Scientist: The target is a tetratricopeptide repeat protein from Streptomyces, possibly just one domain of it, and the binder is an antibody Fv. The sequences are numbered sequentially along each chain, without an antibody numbering scheme.

Target: MPRALYLLGRFEEADEEIRRVAEAYVRRFGPEYPIVLAARQLSARTRAALGHTDAAVELMTEVVARRERALGPGHPFTVAGRRLLDDLASGNWRPPGA

Starting design: VH: QVQLVQSGAEVKKPGSSVKVSCKASGGTVSNLAISWVRQAPGQGLEWMGWILSKYRMLNYAQKFQGRVIITADESSNTAYMELNSLKSEDTAVYYCAKIKYEIDADWGFPTGGALDIWGQGTMVTVSS VL: DIVLTQTPLSLPVSLGDQASISCRSSQSLDFFDIDTNLHWYLQKPGQSPKLLIYKVSNRASGVPDRFSGSGSGTDFTLKISRVEAEDLGVYFCSQSLFSFHTTFGAGTKLELK

This is the structural model for those sequences.
């Protein structure tokens, strides 16, 4: 239940769960499968909420790069991911409930 | 109202290829998410892959990776599934089906995936 | 891959009986806290499959209310409150959890005693 944990502000629990899930799915589906990139994006949100913003920016940089290669720069997932990345990098991002 | 009409039955020899067409009406093929599913005689359903060309999304089942090519052609409003290096175990009815879906851009994945409209099926027989 | 196990594989009934078909997933379908993408189809002899239930409990357009779906996690059930002759055929469950990566159960044949 990693998204629910994240939305409830239980960030440490969410981080542990989504990191494990993302690692397992990379092995099963490869690093560019849509749900794998979605899991990494949630990991980035969670890590930023825990104060690890540099790690979150690094994750989202890779997610956006992979989406650009697979889906193109105009794709809705790519556009939304780039917006999140820009917010994280510029300090404009806020965790849920903040 | 979307409808999917498939090409006719085919008899093929082992080692050859088959290309099944799926013509859409009541909608534009690029806006449709189309799944390909097959059913061997007396057997269950087996997913092969899907395409949504508007969003440049294309995925193959691992079992068929390297043998299947799924495409969509805007000018004819038709999706295609090509299966190469045919074997006798590829004898089946091949279906195209429309995927009922939603896109959640903020979370970065599509949801849904029920197959709400099916083509009539195309029998492909592979025999020596 | 997620494996869906349907029970029973054959379900003999009399018309008017209640019928219940089980679908069990090898892993939870509540991934990512999204709507559970567990679906049910009916395939009559010589026909394409037809969608009955999507996302566990939602009836597709034109499906009578004698069909209902329920379940969560790994355990899902399709019920028919009063079987009619038009309900005979093979029922499949399916999941589409990983970006429409689909697997199907082996099917349950609903047939007359």
């Amino acid at each position: 239940m990693p998204r629910a944990l994240y939305l409830l502000g239980r960030f440490e629990e969410a981080d542990e769960e989504i990191r494990r899930v993302a690692e397992a799915y990379v092995r099963r589906f490869g690093p560019e499968y849509p749900i794998v990139l979605a899991a990494r994006q949630l990991s980035a949100r969670t890590r930023a909420a825990l104060g690890h913003t540099d790690a979150a920016v690094e994750l989202m940089t890779e997610v956006v790069a992979r989406r650009e290669r697979a889906l193109g720069p105009g794709h809705p997932f790519t556009v939304a991911g780039r917006r999140l990345l820009d917010d994280l990098a510029s300090g404009n991002w806020r965790p849920p409930g903040a | 109202q979307v409808q999917l009409v498939q090409s006719g039955a085919e008899v093929k020899k082992p080692g050859s290829s088959v290309k099944v067409s799926c013509k859409a009406s009541g909608g534009t093929v690029s806006n449709l998410a189309i799944s390909w599913v097959r059913q061997a005689p007396g057997q269950g359903l087996e997913w092969m892959g899907w395409i949504l060309s508007k969003y440049r999304m294309l995925n193959y089942a691992q079992k068929f990776q390297g043998r299947v090519i799924i495409t969509a052609d805007e000018s004819s409003n038709t999706a295609y599934m090509e299966l190469n290096s045919l074997k006798s175990e590829d004898t089946a009815v091949y279906y195209c089906a429309k995927i009922k879906y939603e896109i959640d851009a903020d979370w970065g994945f599509p949801t849904g995936g029920a197959l709400d409209i099916w083509g009539q099926g195309t029998m492909v027989t592979v025999s020596s | 891959d997620i494996v869906l196990t349907q029970t029973p594989l054959s379900l003999p009934v009399s018309l008017g009986d209640q019928a219940s078909i089980s679908c069990r997933s090898s892993q939870s379908l509540d991934f990512f806290d999204i709507d559970t993408n567990l679906h049910w189809y009916l395939q009559k002899p010589g026909q394409s499959p037809k969608l009955l239930i999507y996302k566990v409990s939602n009836r597709a357009s034109g499906v009578p209310d004698r069909f209902s779906g329920s379940g969560s996690g790994t355990d899902f059930t399709l019920k028919i409150s009063r079987v009619e002759a038009e309900d005979l055929g093979v029922y499949f469950c399916s999941q589409s959890l990983f970006s429409f990566h689909t697997t199907f159960g082996a099917g349950t044949k609903l047939e007359l005693k």

Where is the site?

Colleague: It is mostly helical, running from the target's N-terminus across Tyr25, Ile35 and Ala38 to Pro76 and Phe77. CDR-H2 and CDR-H3 of VH meet it, along with CDR-L1 and CDR-L3 of VL. All structures and binding effects here come from computational prediction, not laboratory measurement. Each variant is compared with the template, the best design so far.

Scientist: In CDR-H3, VH Ile103 rests against target Phe77. How does the I103L variant fare?

Colleague: It fares better in the prediction and becomes the template. Leucine keeps that contact, while VL Ser99 gains a backbone hydrogen bond to target Tyr33 and VL His101 meets target Phe29. Moving the branch away from the backbone may let the loop settle more comfortably.

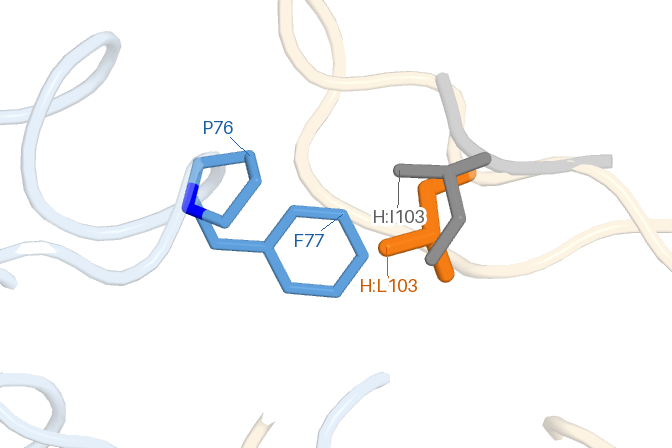
VH I103L beside target Pro76 and Phe77, with the old side chain gray, the new one orange and target residues blue. Here and below, any dashes link polar atoms that lie close in one sampled model; the description keeps to bonds found in a majority of the models.

Scientist: How does VH L103A, shortening that leucine on Phe77, affect the favourability of binding?

Colleague: Predicted favourability goes down. Alanine makes no lasting target contact, and although other VH residues move onto Phe77, they apparently cannot replace leucine.

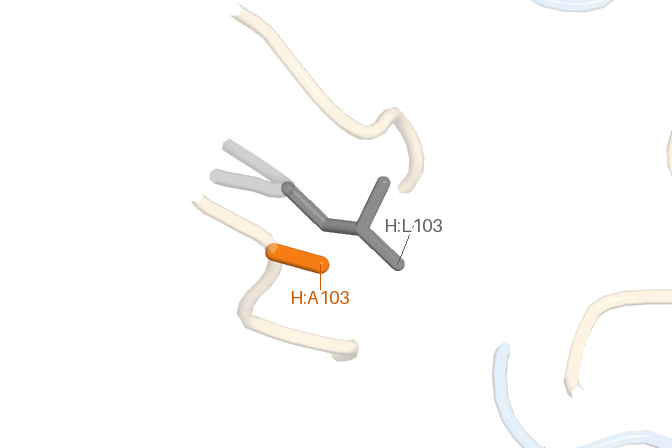
VH L103A, with the old binder overlaid on the new pose and no target residue near enough to draw.

Scientist: In CDR-L1, VL Phe32 sits among target Ile18, Ile35, Ala38, Ala39 and Leu42. Is F32W likely to make the binder stickier?

Colleague: No, it is likely unchanged, so phenylalanine stays. Tryptophan keeps those contacts and adds target Pro2. This hydrophobic patch seems to accept a larger ring without rewarding it.

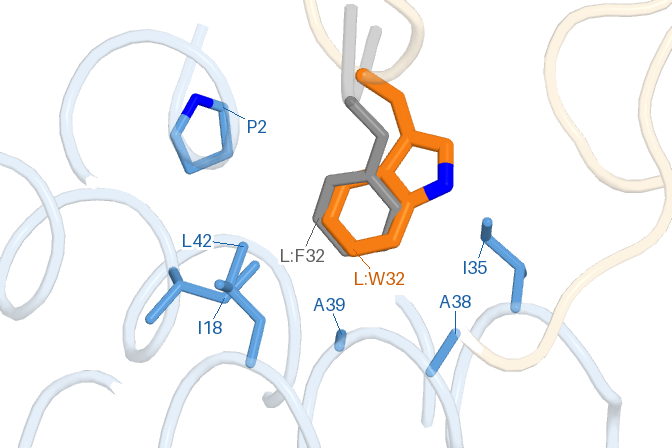
VL F32W among target Pro2, Ile18, Ile35, Ala38, Ala39 and Leu42.

Scientist: Nearby VL Ile34 has no persistent contact with the target. Characterise the outcome of I34S.

Colleague: Essentially unchanged binding is predicted, and the template stands. Serine only grazes target Arg3, so the position probably contributes little.

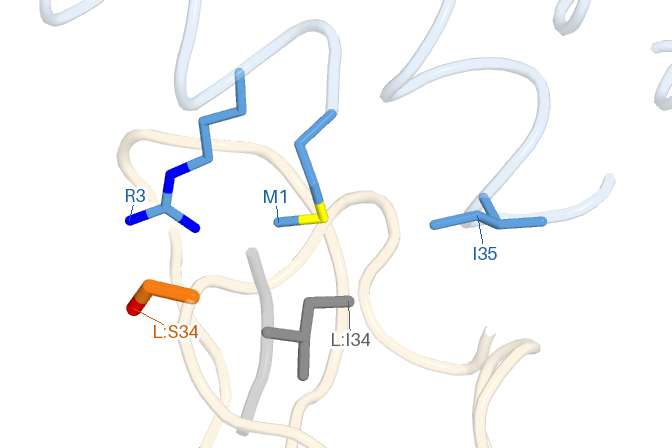
VL I34S near target Met1, Arg3 and Ile35.

Scientist: VH Phe109, in CDR-H3, lies against target Ile35 and Ala38. Does the F109I variant show enhanced affinity?

Colleague: Yes, computed affinity is enhanced, and this mutation joins I103L in the template. Isoleucine keeps only the Ala38 contact, so contacts alone don't explain the gain. A smaller hydrophobic side chain may simply fit more easily.

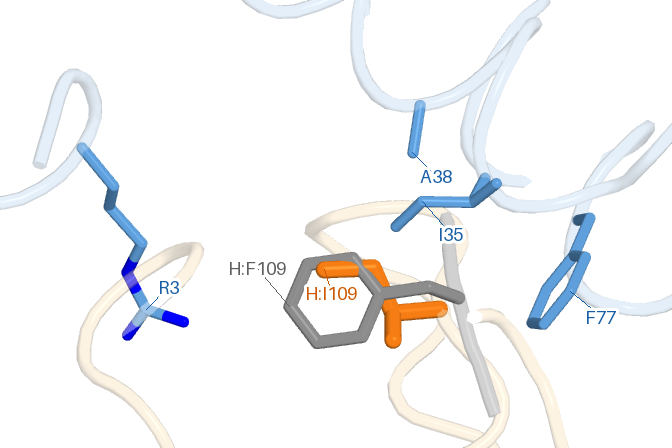
VH F109I with target Arg3, Ile35, Ala38 and Phe77.

Scientist: In CDR-H2, VH Arg56 leans on target Leu71. How does R56K compare?

Colleague: It fares about equally in the prediction, and arginine stays. Lysine just brushes target Ala70 and Leu71. It preserves the charge and a long flexible chain, which may suffice here.

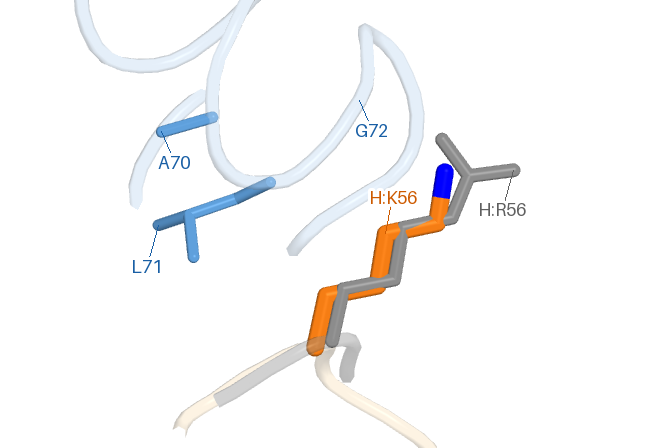
VH R56K near target Ala70, Leu71 and Gly72.

Scientist: Its neighbour VH Tyr55 packs against target His75 and Pro76. What does Y55R do to the favourability of binding?

Colleague: It goes down sharply in the prediction. Arginine reaches the same residues, but VL loses contacts with target Met1 and Pro34. A flat aromatic ring probably suits histidine and proline better than a flexible, charged chain does.

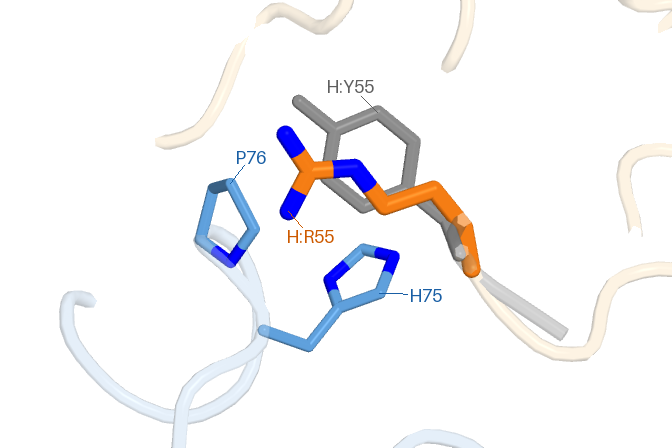
VH Y55R against target His75 and Pro76.

Scientist: VH Gly108, in CDR-H3, lightly touches target Pro34, Ala38, Gln41, Arg67 and Phe77. Is G108S likely to be stickier?

Colleague: No, likely less sticky. Serine hydrogen-bonds to Gln41 and Arg67 and contacts Phe77, but the backbone of VH Asp106 loses its bond to Gln41. VH Ala105 and Ile109 also come off target Pro76 and Ala38. Even a small side chain seems to displace the loop.

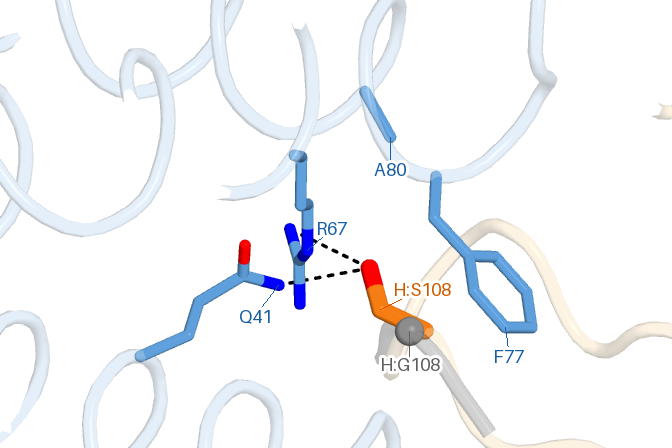
VH G108S with target Gln41, Arg67, Phe77 and Ala80.

Scientist: VL Phe32 currently contacts target Ile35, Ala38, Ala39 and Leu42. How would you characterise F32Y?

Colleague: Impaired binding is predicted. Tyrosine stays on both alanines and hydrogen-bonds to the Ala39 backbone, but gives up Ile35 and Leu42. Since the larger tryptophan is tolerated, the likely trouble is the hydroxyl pulling the ring from its hydrophobic seat.

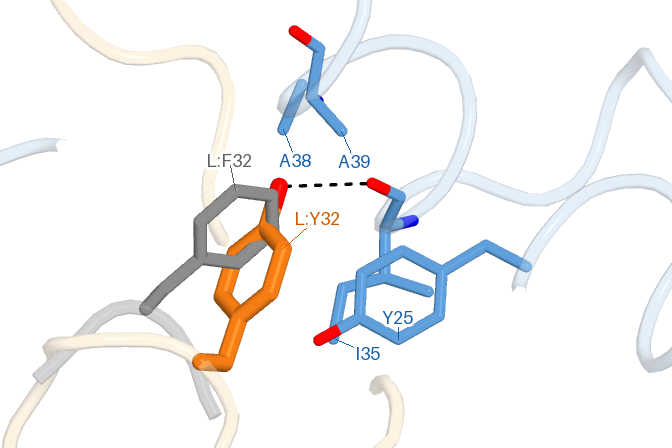
VL F32Y with target Tyr25, Ile35, Ala38 and Ala39, the old binder overlaid on the new pose.

Scientist: VH Asp104, in CDR-H3, makes only glancing contact with target Arg3 and Phe77. Does D104M enhance affinity?

Colleague: No, modelled affinity is comparable, and the template is kept. Methionine merely skims Phe77, and VL loses contacts with target Tyr33 and Phe29. The negative charge appears dispensable.

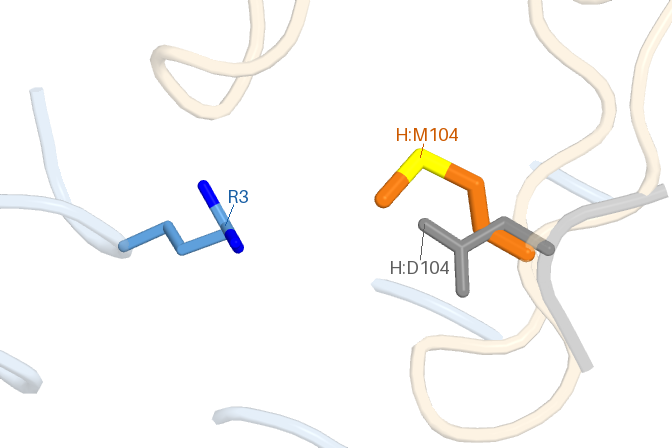
VH D104M near target Arg3.

Scientist: Further along that loop, VH Pro110 touches target Pro34 and Phe77. How does the P110S variant fare?

Colleague: It is predicted to fare worse. Serine leaves Pro34 and hardly reaches Phe77, while VL Ser99 loses its hold on target Tyr33. A small polar side chain probably offers too little surface to bridge the two rings.

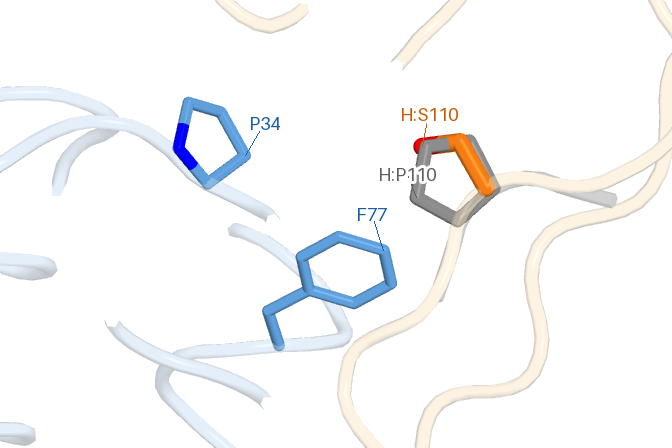
VH P110S with target Pro34 and Phe77.

Scientist: VH L103I restores the original residue against target Phe77, now with VH Ile109 present. How is favourability affected?

Colleague: The computed favourability falls. Isoleucine still contacts Phe77, so the contacts don't explain it, but the preference for leucine holds with either residue at VH 109. That points to shape, since the two are isomers.

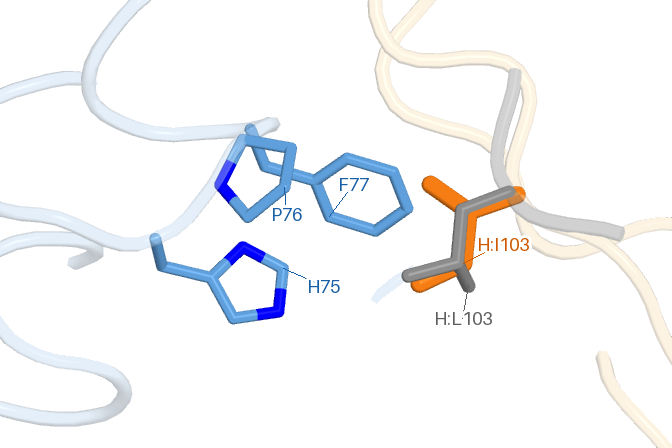
VH L103I beside target His75, Pro76 and Phe77.

Scientist: Back to VH Pro110, on target Pro34 and Phe77. Would P110Y make the binder stickier?

Colleague: No, it is expected to be about as sticky, so proline remains. Tyrosine keeps both contacts and hydrogen-bonds to target His75, though VH Ile109 leaves target Ala38. Taken with serine, this suggests that covering Pro34 and Phe77 matters more than proline's rigidity.

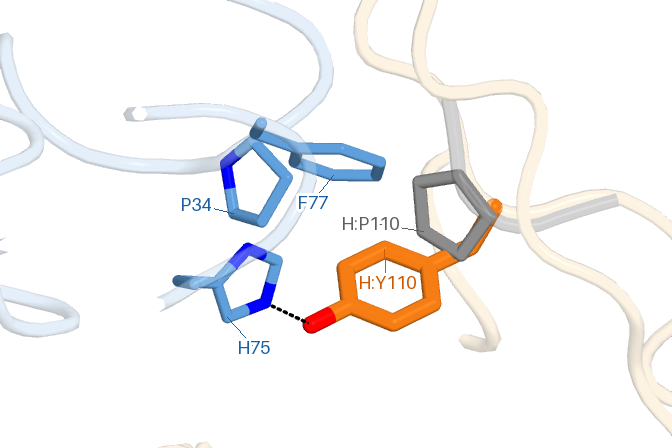
VH P110Y with target Pro34, His75 and Phe77.

Scientist: What is the outcome of VH L103Y, putting a ring where leucine meets target Phe77?

Colleague: Severely impaired binding, by the prediction. Tyrosine spreads over target His75, Pro76 and Phe77, but VH loses contacts with target Tyr33 and Pro34, and VL Asp1 loses a salt bridge to target Arg28. The bulky ring may shift the whole Fv.

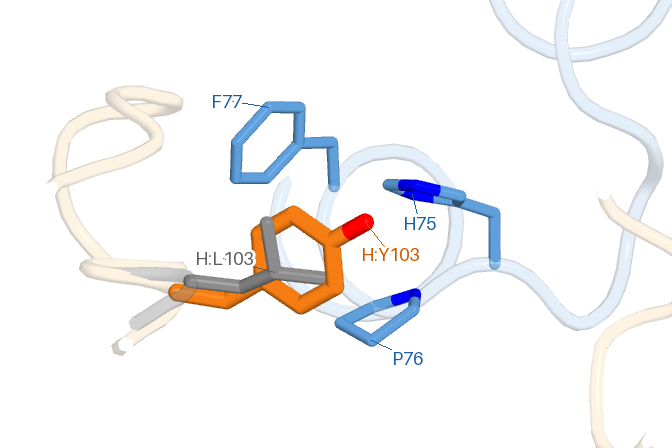
VH L103Y against target His75, Pro76 and Phe77.

Scientist: VH Trp107, in CDR-H3, spans target Arg3, Tyr6, Leu7 and Arg45. Does W107Y show enhanced affinity?

Colleague: No, predicted affinity is diminished. Tyrosine keeps both arginines and picks up target Leu42, but loses Tyr6 and Leu7. Tryptophan's broader ring system is probably needed to reach them.

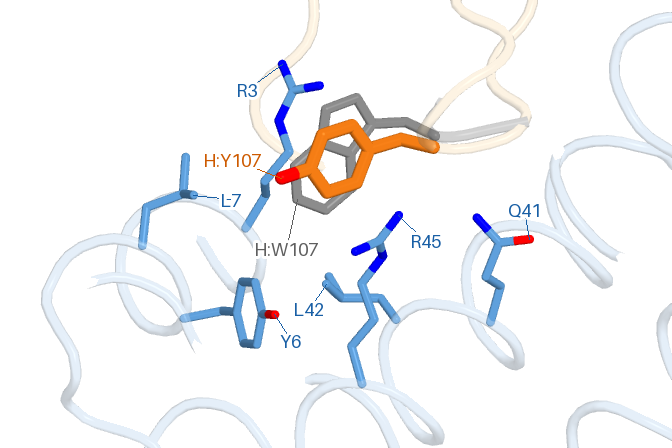
VH W107Y among target Arg3, Tyr6, Leu7, Gln41, Leu42 and Arg45.

Scientist: VH Ile109 sits on target Ala38. How does I109D compare with the template?

Colleague: It comes out worse in the prediction. Aspartate shifts to target Pro34 and Ile35, hydrogen-bonding to the Ile35 backbone, and VH Trp107 moves off target Tyr6 and Leu7. A charge on this nonpolar surface probably costs more than the new bond repays.

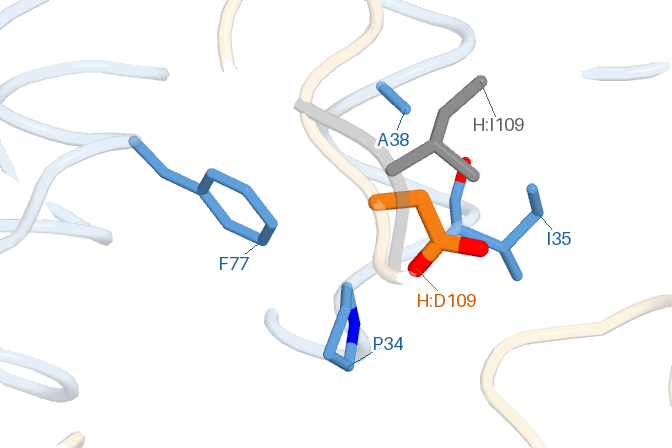
VH I109D with target Pro34, Ile35, Ala38 and Phe77.

Scientist: And VH G108N, replacing the glycine that grazes target Pro34, Ala38, Gln41, Arg67 and Phe77? What happens to favourability?

Colleague: It is predicted to drop steeply. Asparagine hydrogen-bonds to Gln41 and presses against Arg67 and Phe77, but the VH Asp106 backbone loses its bonds to both Gln41 and target Arg45. Being larger than serine, it presumably pushes the loop further out of place.

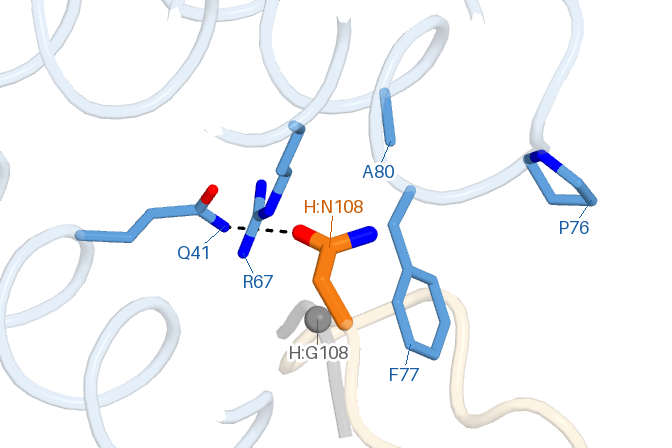
VH G108N with target Gln41, Arg67, Pro76, Phe77 and Ala80.

Scientist: Is VH L103T, in place of the leucine on target Phe77, likely to be stickier?

Colleague: No, likely far less sticky. Threonine still touches Phe77, but VH Tyr55 leaves target Pro76, and CDR-L3 loses contacts with target Pro34 and Ile35. Threonine branches near the backbone like isoleucine and is also polar, which may compound a poor fit.

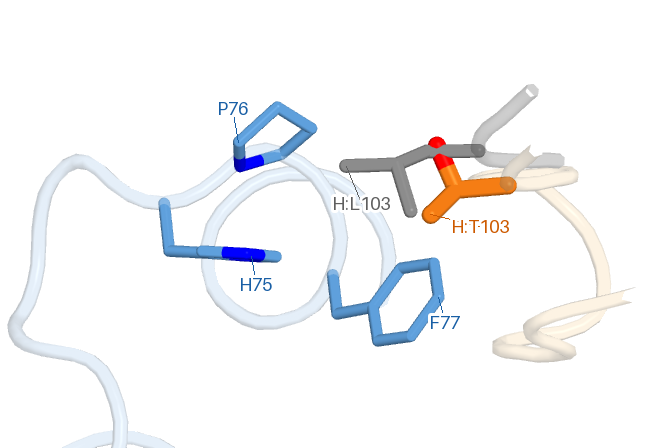
VH L103T beside target His75, Pro76 and Phe77.

Scientist: Which design is best overall?

Colleague: The one carrying VH I103L and F109I. It is predicted to bind far better than the start, though its modelled interface is only moderately confident.

Final design: VH: QVQLVQSGAEVKKPGSSVKVSCKASGGTVSNLAISWVRQAPGQGLEWMGWILSKYRMLNYAQKFQGRVIITADESSNTAYMELNSLKSEDTAVYYCAKIKYELDADWGIPTGGALDIWGQGTMVTVSS VL: DIVLTQTPLSLPVSLGDQASISCRSSQSLDFFDIDTNLHWYLQKPGQSPKLLIYKVSNRASGVPDRFSGSGSGTDFTLKISRVEAEDLGVYFCSQSLFSFHTTFGAGTKLELK

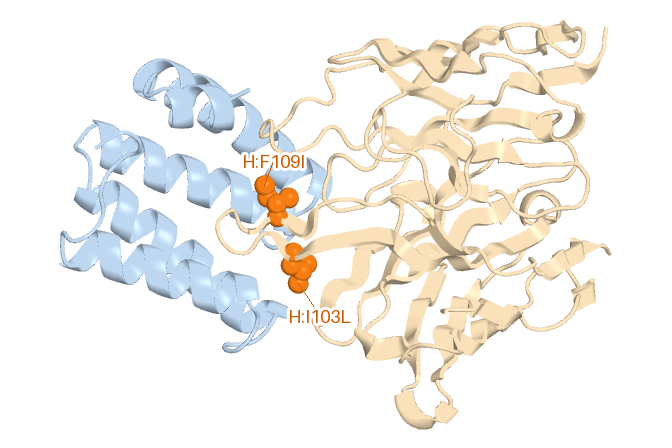
The final complex, with the target pale blue, the binder pale orange and side chains differing from the start as orange spheres.

Scientist: So what does this target want from a binder?

Colleague: The predictions favor well-fitted hydrophobic contacts, largely from CDR-H3. That means leucine at VH 103 against target Phe77, isoleucine at VH 109 on Ala38, and tryptophan at VH 107 reaching Tyr6 and Leu7. Proline or tyrosine at VH 110 covers Pro34 and Phe77, and glycine at VH 108 appears to let the loop's backbone bond to Gln41 and Arg45.

Beyond that loop, they favor tyrosine at VH 55 on target His75 and Pro76, and phenylalanine or tryptophan at VL 32 on the patch around Ile35 and Leu42. VL Phe31, Phe98 and Ser99 also line the interface but are untested, while VH 56, VH 104 and VL 34 tolerate the mutations tried.

They disfavor side chains at VH 108, charge at VH 55 or 109, serine at VH 110, tyrosine at VH 107 or VL 32, and small, bulky or beta-branched residues at VH 103. Avoid trading existing packing for a new hydrogen bond, which brings no predicted gain in these variants.